Tuning a nanobody against a sensory histidine kinase

The target is a sensory transduction histidine kinase from Rhodopirellula maiorica, possibly just one domain of it.

Target sequence: MPLDDREFCEIIIDFVRRLDPQIAEMRRLVTASATNELIELAHWLKGAGGTVGYSEFTSPSSALVDAARSGSMTECEKCVDAIASIRQRLVVPVLE

Starting nanobody, numbered sequentially along the chain: EVQLVESGGGLVQAGGSLRLSCVASGILLEDSYMAWYRQPPGNERDWVATIAHRGTRLADSVKGRFTVSRDNAKNTLYLQMNSLEPEDTATYYCWDIFNDIWGQGTLVTVSS

Folding the sequences together gives this model.
């Protein structure tokens, strides 16, 4: 990581702070069967997670896109649960 | 009302250089987290660079050949691409990560 990892920690912290409301929005979209919006949010998580260095989100986000395209809200819910589980296990840098 | 417009793409010989621009409106780039992505023909979008407020990161495949910069007065993000290879052929996109806004892309074709 160039310069100082501290400078890049801010984007990571901001990503994690945004992730909690985005997971809540995913659950709302599953309940509403809002397939297109769910696909958009899954694509965002795949890209943003990878961009900030949390590749753990790639597989369940891709699975969520596939599930939403197939119309299976039961599978979408399982994918969102997997995403939420990853979030609960994250180790987040602390700025002082 | 946020818009990102990429430009500067084109046809270039291997070993050549191009500079891409991403002009933003509706946001201030200095307050944003930005990325460059590229999509080779028939493939998914690949990460190229991340531009945080003070720091940048580049993908290993372009490190040493590409650099990123921005001009806050012009609200413009740049990607300087040197030593281009045919494998760099792609449509290049800028992305406002947290607003989730993509530009329309600019095509770069590198011929041997």
């Amino acid at each position: 990581m160039p310069l100082d990892d501290r400078e890049f920690c801010e984007i990571i912290i901001d990503f994690v702070r945004r992730l909690d409301p985005q997971i809540a929005e995913m659950r709302r979209l599953v309940t509403a069967s809002a397939t297109n919006e769910l696909i958009e949010l899954a694509h965002w998580l795949k890209g943003a997670g990878g961009t900030v260095g949390y590749s753990e989100f790639t597989s369940p986000s891709s699975a969520l896109v596939d599930a939403a395209r197939s119309g299976s809200m039961t599978e979408c819910e399982k994918c969102v649960d997997a995403i939420a589980s990853i979030r609960q296990r994250l180790v987040v840098p602390v700025l002082e | 009302e946020v818009q990102l417009v990429e430009s500067g793409g084109g046809l270039v010989q291997a070993g050549g250089s191009l500079r891409l621009s991403c002009v933003a409106s509706g946001i201030l780039l200095e307050d944003s987290y930005m990325a460059w992505y590229r999509q080779p023909p028939g493939n998914e979008r690949d990460w190229v660079a991340t531009i945080a407020h003070r720091g940048t990161r580049l993908a290993d495949s372009v490190k040493g050949r590409f650099t990123v910069s921005r001009d806050n007065a012009k609200n413009t993000l740049y990607l300087q691409m040197n030593s281009l290879e045919p494998e760099d052929t792609a449509t290049y996109y800028c992305w406002d990560i947290f607003n989730d806004i993509w530009g329309q892309g600019t095509l770069v074709t590198v011929s041997s």

All structures and all gains or losses in binding are computed predictions, and none has been checked by experiment.

We begin with Y33R, T50A and R54K in the binder. Tyr33 lies against the target's Ile11 and hydrogen-bonds to Asp14, Thr50 touches target Phe8 and Thr51, and Arg54 forms a salt bridge with target Glu10. The variant is expected to be a weaker binder than the start, our reference. It has no reliable pose, so we can only suspect the lost ring and reduced packing.

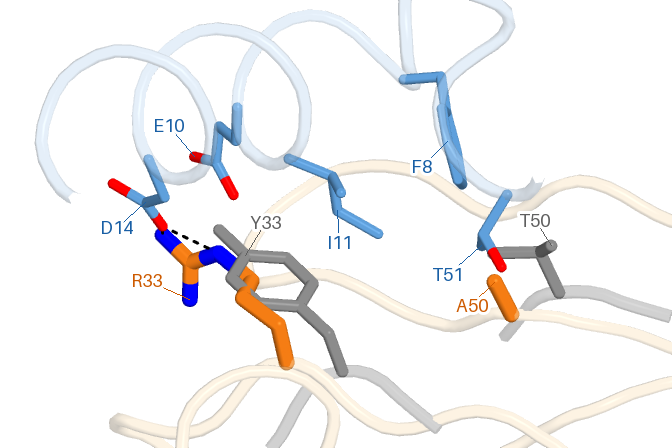
Y33R and T50A near target Phe8, Ile11, Asp14 and Thr51, with old side chains gray, new ones orange and target residues blue. The close-ups each come from a single predicted structure, whose polar contacts are dashed; a bond that most other predictions lack is treated as absent in the text.

Next come R57W and D100M. Arg57 rests on the target's Pro2 and Phe8, and Asp100 on its Trp44. Together they are predicted to destabilize the complex. The model cannot place this variant with confidence, and greasier side chains evidently do not guarantee better packing.

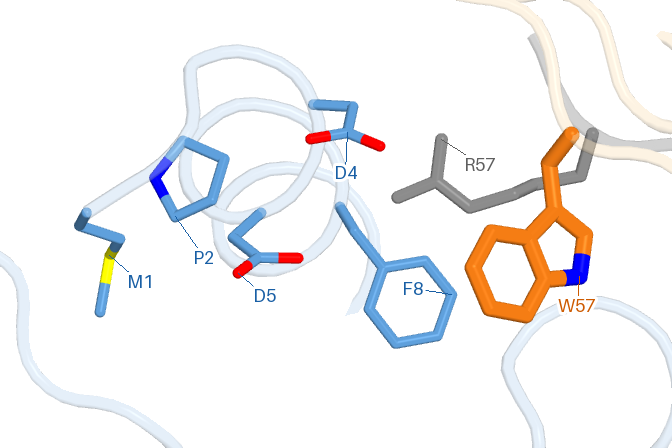
R57W beside target Pro2, Asp5 and Phe8.

Y33G, G55K and R57P change the tyrosine on target Ile11 and Asp14, a glycine grazing target Glu7, and the arginine on target Phe8. We expect a much weaker binder. No clear pose emerges, but glycine discards the whole ring and proline may distort CDR2.

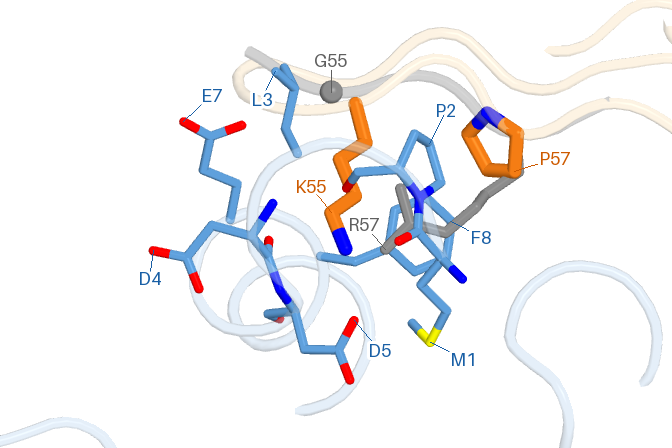
R57P and G55K, overlaid on the reference pose, near target Pro2, Glu7 and Phe8.

Now take T50H and W95L. Thr50 sits between the target's Phe8 and Thr51, while Trp95 covers its Trp44, Gly47 and Ala48. The pair is predicted to destabilize the complex greatly. The binding mode is uncertain, though histidine may be too bulky for that gap.

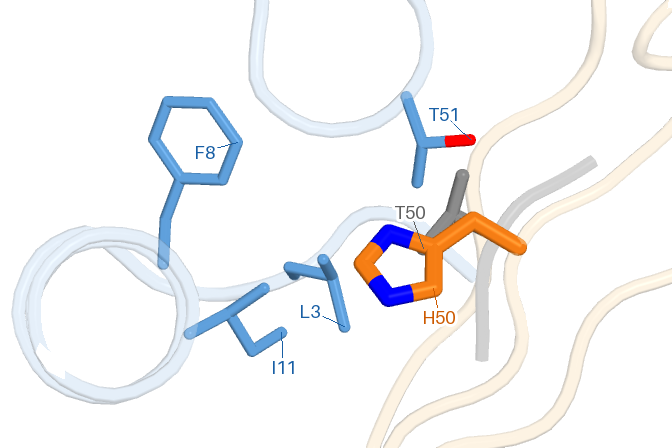
T50H near target Phe8 and Thr51.

A35T and A52G alter two alanines, one just reaching the target's Thr51, the other resting on its Phe8. This variant is expected to be a weaker binder. Its pose is unresolved, but glycine may cost a useful methyl contact and loosen the loop.

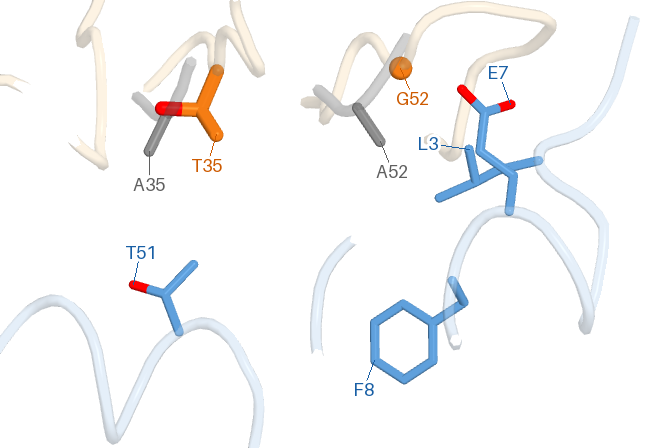
A52G and A35T near target Phe8 and Thr51.

The next round pairs R57K, at the contact with target Pro2 and Phe8, with F98Y. Phe98 nestles among the target's Ile11, Asp14, Phe15 and Arg18. The prediction is a strongly destabilized complex. There is no dependable pose, though a hydroxyl could be hard to bury in that partly hydrophobic site.

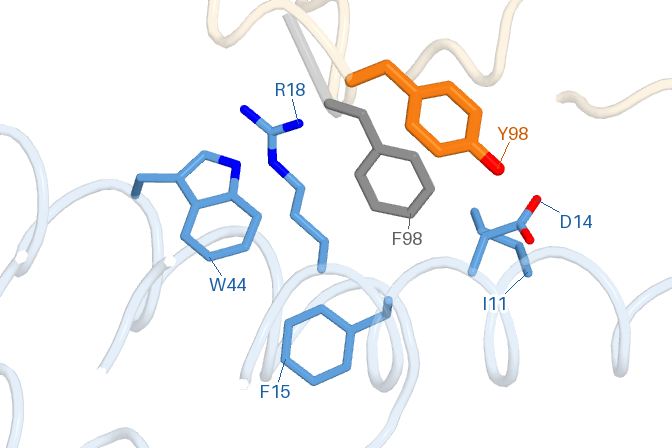
F98Y, overlaid on the reference pose, among target Ile11, Asp14, Phe15 and Arg18.

Y33T, W95L and F98M replace three aromatics, which cover the target's Ile11, Trp44 and Phe15 respectively. The result is expected to be a far weaker binder. It finds no convincing pose, perhaps because so much contact surface goes at once.

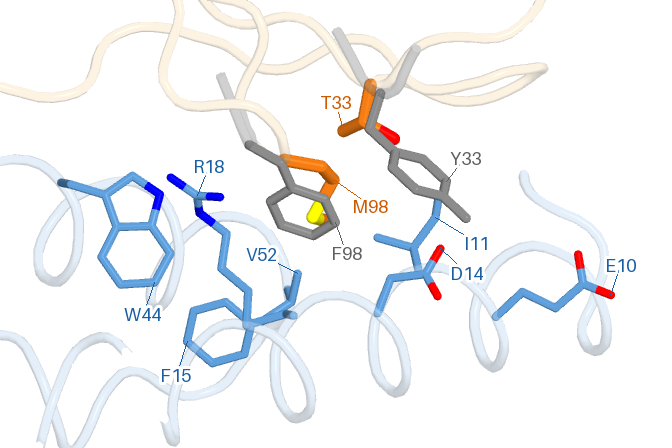
F98M and Y33T near target Ile11, Asp14, Phe15 and Arg18.

Consider G55A and D100N. Gly55 hardly reaches the target's Glu7, and Asp100 leans on its Trp44. These substitutions are predicted to stabilize the complex, and the variant becomes the reference. Ala55 touches target Asp4, Glu7 and Phe8, with a backbone hydrogen bond to Glu7, while Asn100 stays on Trp44. The added methyl may fill a gap, and dropping a negative charge may suit this acidic target.

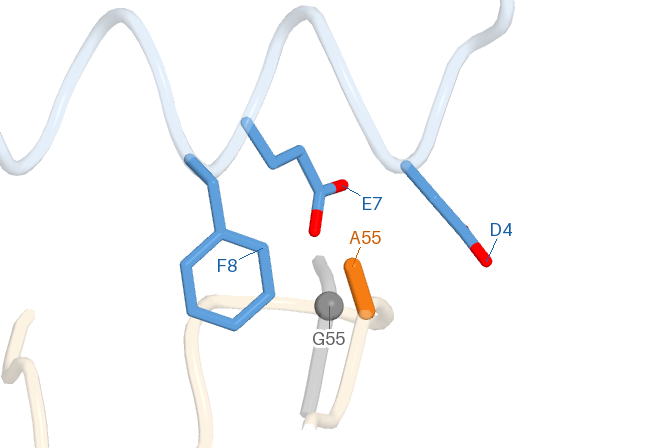
G55A against target Asp4, Glu7 and Phe8.

From there we try S32H, A52G and R57K. Ser32 has no lasting contact, Ala52 now touches target Glu7 and Ile11, and Arg57 meets target Phe8 and forms a salt bridge with Asp5. A weaker binder is expected. His32 makes no steady contact either, Gly52 only brushes Phe8, and Lys57 keeps Phe8 but loses the bridge. Either loss could explain the decline.

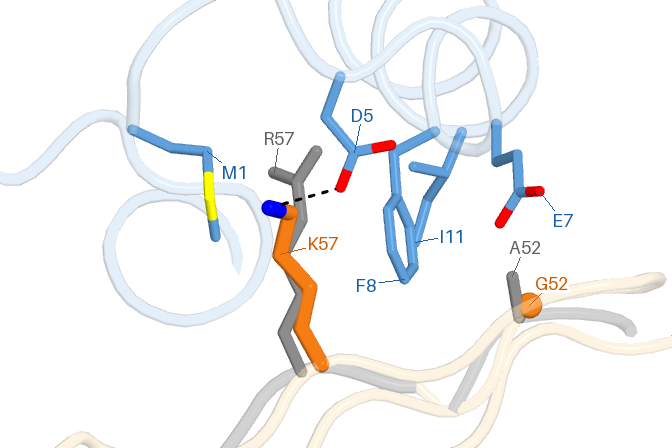
R57K and A52G near target Asp5, Glu7, Phe8 and Ile11.

R57L and N100L put leucines in place of the arginine paired with target Asp5 and the asparagine on target Trp44. They are predicted to destabilize the complex severely. The pose is unreliable, but leucine cannot offer Asp5 a polar partner.

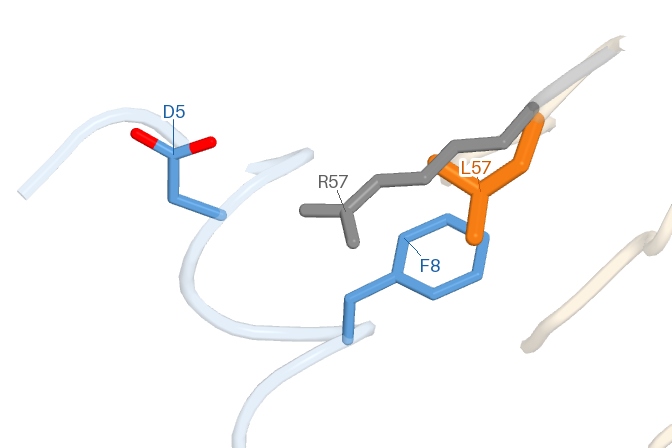
R57L, overlaid on the reference pose, near target Asp5 and Phe8.

With A55S and R57K, we change the alanine against target Asp4, Glu7 and Phe8, and again the arginine at target Asp5. The variant is expected to be a much weaker binder. With no trustworthy pose, we have no contacts to explain why such conservative changes cost so much.

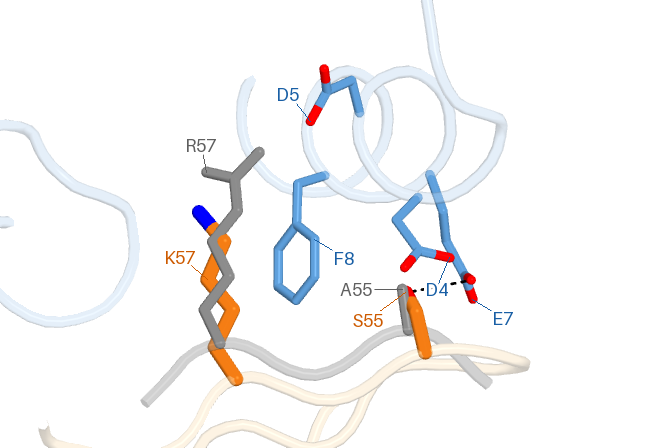
A55S and R57K near target Asp4, Asp5, Glu7 and Phe8.

Y33W and A55S revisit that alanine, along with the tyrosine bonded to target Asp14. Here the model predicts a large destabilization of the complex. It settles on no pose, though tryptophan lacks the hydroxyl that probably serves Asp14, and serine makes a small packing residue polar.

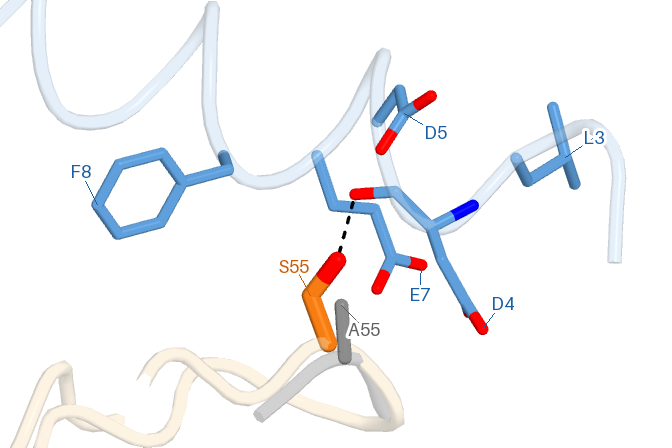
A55S near target Asp4, Glu7 and Phe8.

We turn to T56L and W95H. Thr56 skims the target's Phe8, and Trp95 lies over its Gly47 and Ala48. This is expected to be a far weaker binder. The placement is uncertain, but a polar histidine may suit that small nonpolar patch poorly.

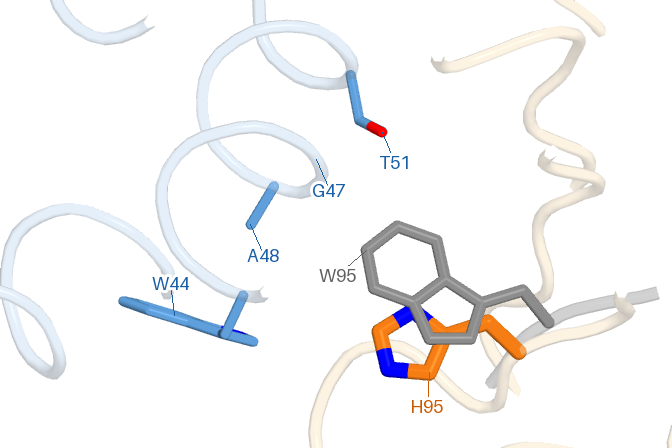
W95H near target Trp44, Gly47 and Ala48.

Next are T50V, H53R and F98L. Thr50 touches target Phe8 and Thr51, the His53 backbone bonds to target Glu7, and Phe98 contacts target Asp14, Phe15 and Arg18. The trio is predicted to stabilize the complex and is carried into the reference. Val50 and Arg53 keep the old contacts, while Leu98 stays on Asp14 and Phe15 and makes a backbone hydrogen bond to Arg18. Valine may suit Phe8 better, and arginine the acidic helix, but we cannot divide the credit.

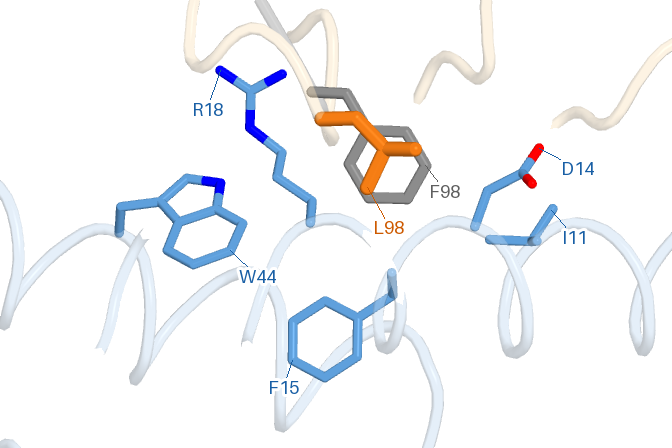
F98L among target Asp14, Phe15 and Arg18.

Now come R57Y and W95L. In this reference Arg57 rests on target Phe8, and Trp95 on target Gly47 and Ala48. The variant is expected to be a stronger binder and takes over as the reference. The pose shifts: Tyr57 lies against target Pro2, Asp5 and Glu7, hydrogen-bonding to Asp5, while Leu95 only grazes target Thr51. The binder's Trp47 and Val50 reach target Met1, and its Tyr37 and Val50 let go of Thr51. A new grip on the target's N-terminus probably compensates, which may be why W95L is tolerated here despite appearing in two earlier setbacks.

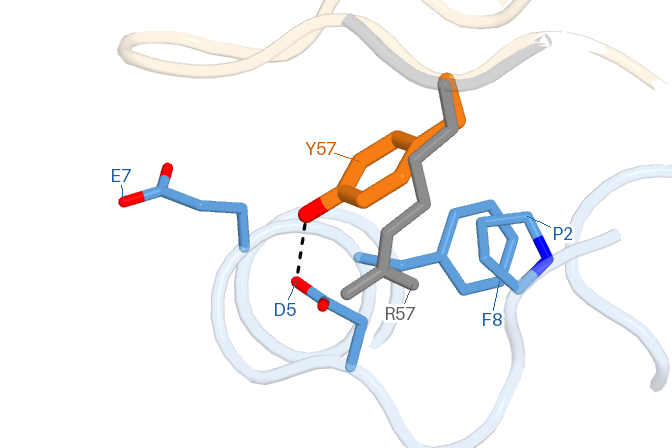
R57Y near target Pro2, Asp5, Glu7 and Phe8, with the old binder overlaid on the new pose.

L28I and Y57K change a leucine with no steady contact and the tyrosine bonded to target Asp5. The complex is predicted to be about as stable, so the reference stays. Ile28 remains out of contact, while Lys57 touches target Pro2 and Phe8 and forms a salt bridge with Asp5. In this pose, the charge pair seems to stand in for the hydrogen bond.

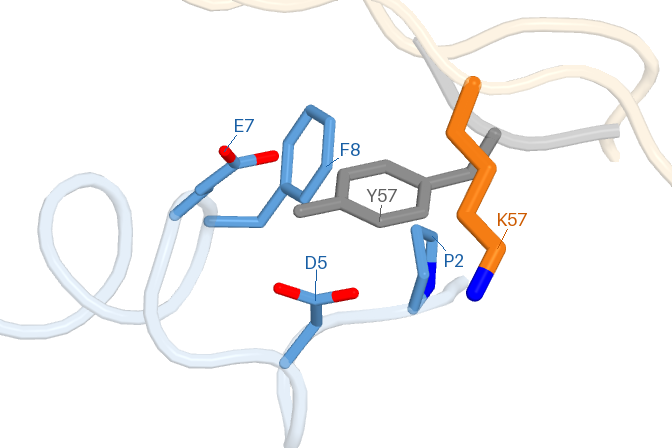
Y57K near target Pro2, Asp5 and Phe8.

Y57L and I97V alter the same tyrosine and an isoleucine lying on target Ile11 and Thr51. We expect a weaker binder. Leu57 touches target Pro2 and Phe8 but has no bond to Asp5, and Val97 contacts target Met1 instead of its old partners. Both losses may contribute.

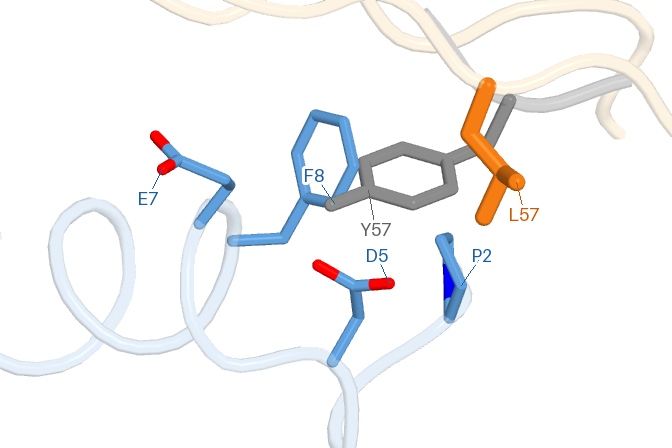
Y57L near target Pro2, Asp5 and Phe8.

Then we have S32H, A55S and Y57Q. Ser32 makes no regular contact, Ala55 rests on target Glu7, and Tyr57 holds target Asp5. The set is predicted to destabilize the complex. His32 stays clear, Ser55 hydrogen-bonds to Glu7, and Gln57 touches target Pro2 and Phe8 without engaging Asp5. The serine's bonds apparently cannot offset what is lost.

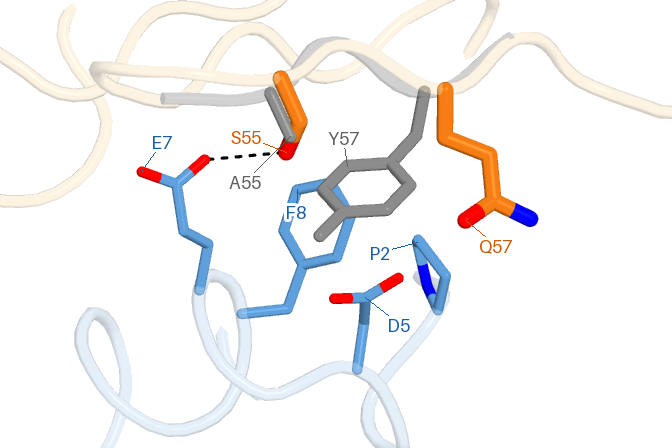
Y57Q and A55S near target Pro2, Asp5, Glu7 and Phe8.

V50T, A52G and Y57R change the valine on target Met1 and Phe8, the alanine on target Glu7, and the tyrosine on target Pro2 and Asp5. This variant is expected to be a much weaker binder. Thr50 and Gly52 scarcely touch the target, Arg57 meets only its Phe8, and the binder's Trp47 leaves Met1 and Pro2. The N-terminal grip seems to have come undone.

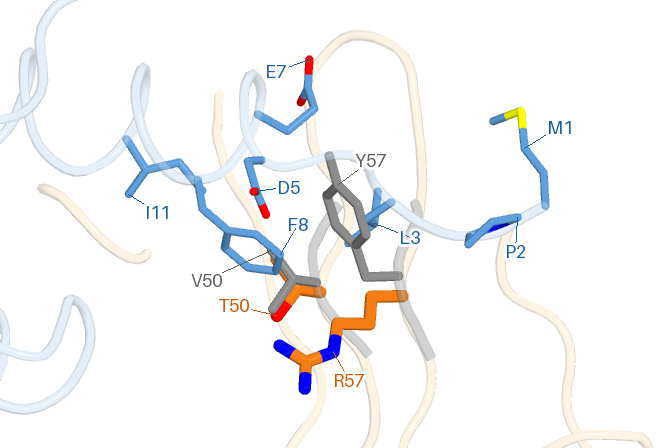
Y57R and V50T near target Met1, Pro2, Asp5 and Phe8.

The best design overall carries T50V, H53R, G55A, R57Y, W95L, F98L and D100N. It has a confidently modelled interface and is expected to be a far stronger binder than the start.

Its sequence: EVQLVESGGGLVQAGGSLRLSCVASGILLEDSYMAWYRQPPGNERDWVAVIARRATYLADSVKGRFTVSRDNAKNTLYLQMNSLEPEDTATYYCLDILNNIWGQGTLVTVSS

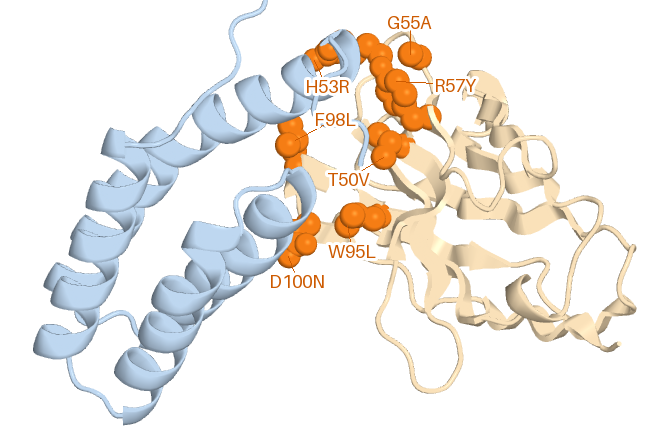
The final complex, with the target pale blue, the binder pale orange and side chains that differ from the start as orange spheres.

So what does this target want? At its N-terminus, the predictions favor hydrophobic cover for Met1, Pro2 and Phe8, supplied by the binder's Trp47 and Val50. They also favor a binder residue 57 that both packs and bonds to target Asp5, which tyrosine and lysine manage in the shifted pose.

Along the target's first helix, they favor alanines at binder positions 52 and 55 against Glu7, and the binder's Tyr33 and Arg53 as hydrogen-bond and salt-bridge partners for Asp14. In CDR3, Ile97 covers target Ile11 and Thr51, Leu98 fits against target Phe15 and Arg18, and the neutral Asn100 sits by target Gly47.

The predictions argue against replacing the binder's Tyr33, putting glycine at 52 or serine at 55, or leaving target Asp5 without a partner. Since substitutions always came in groups, each of these preferences remains an inference.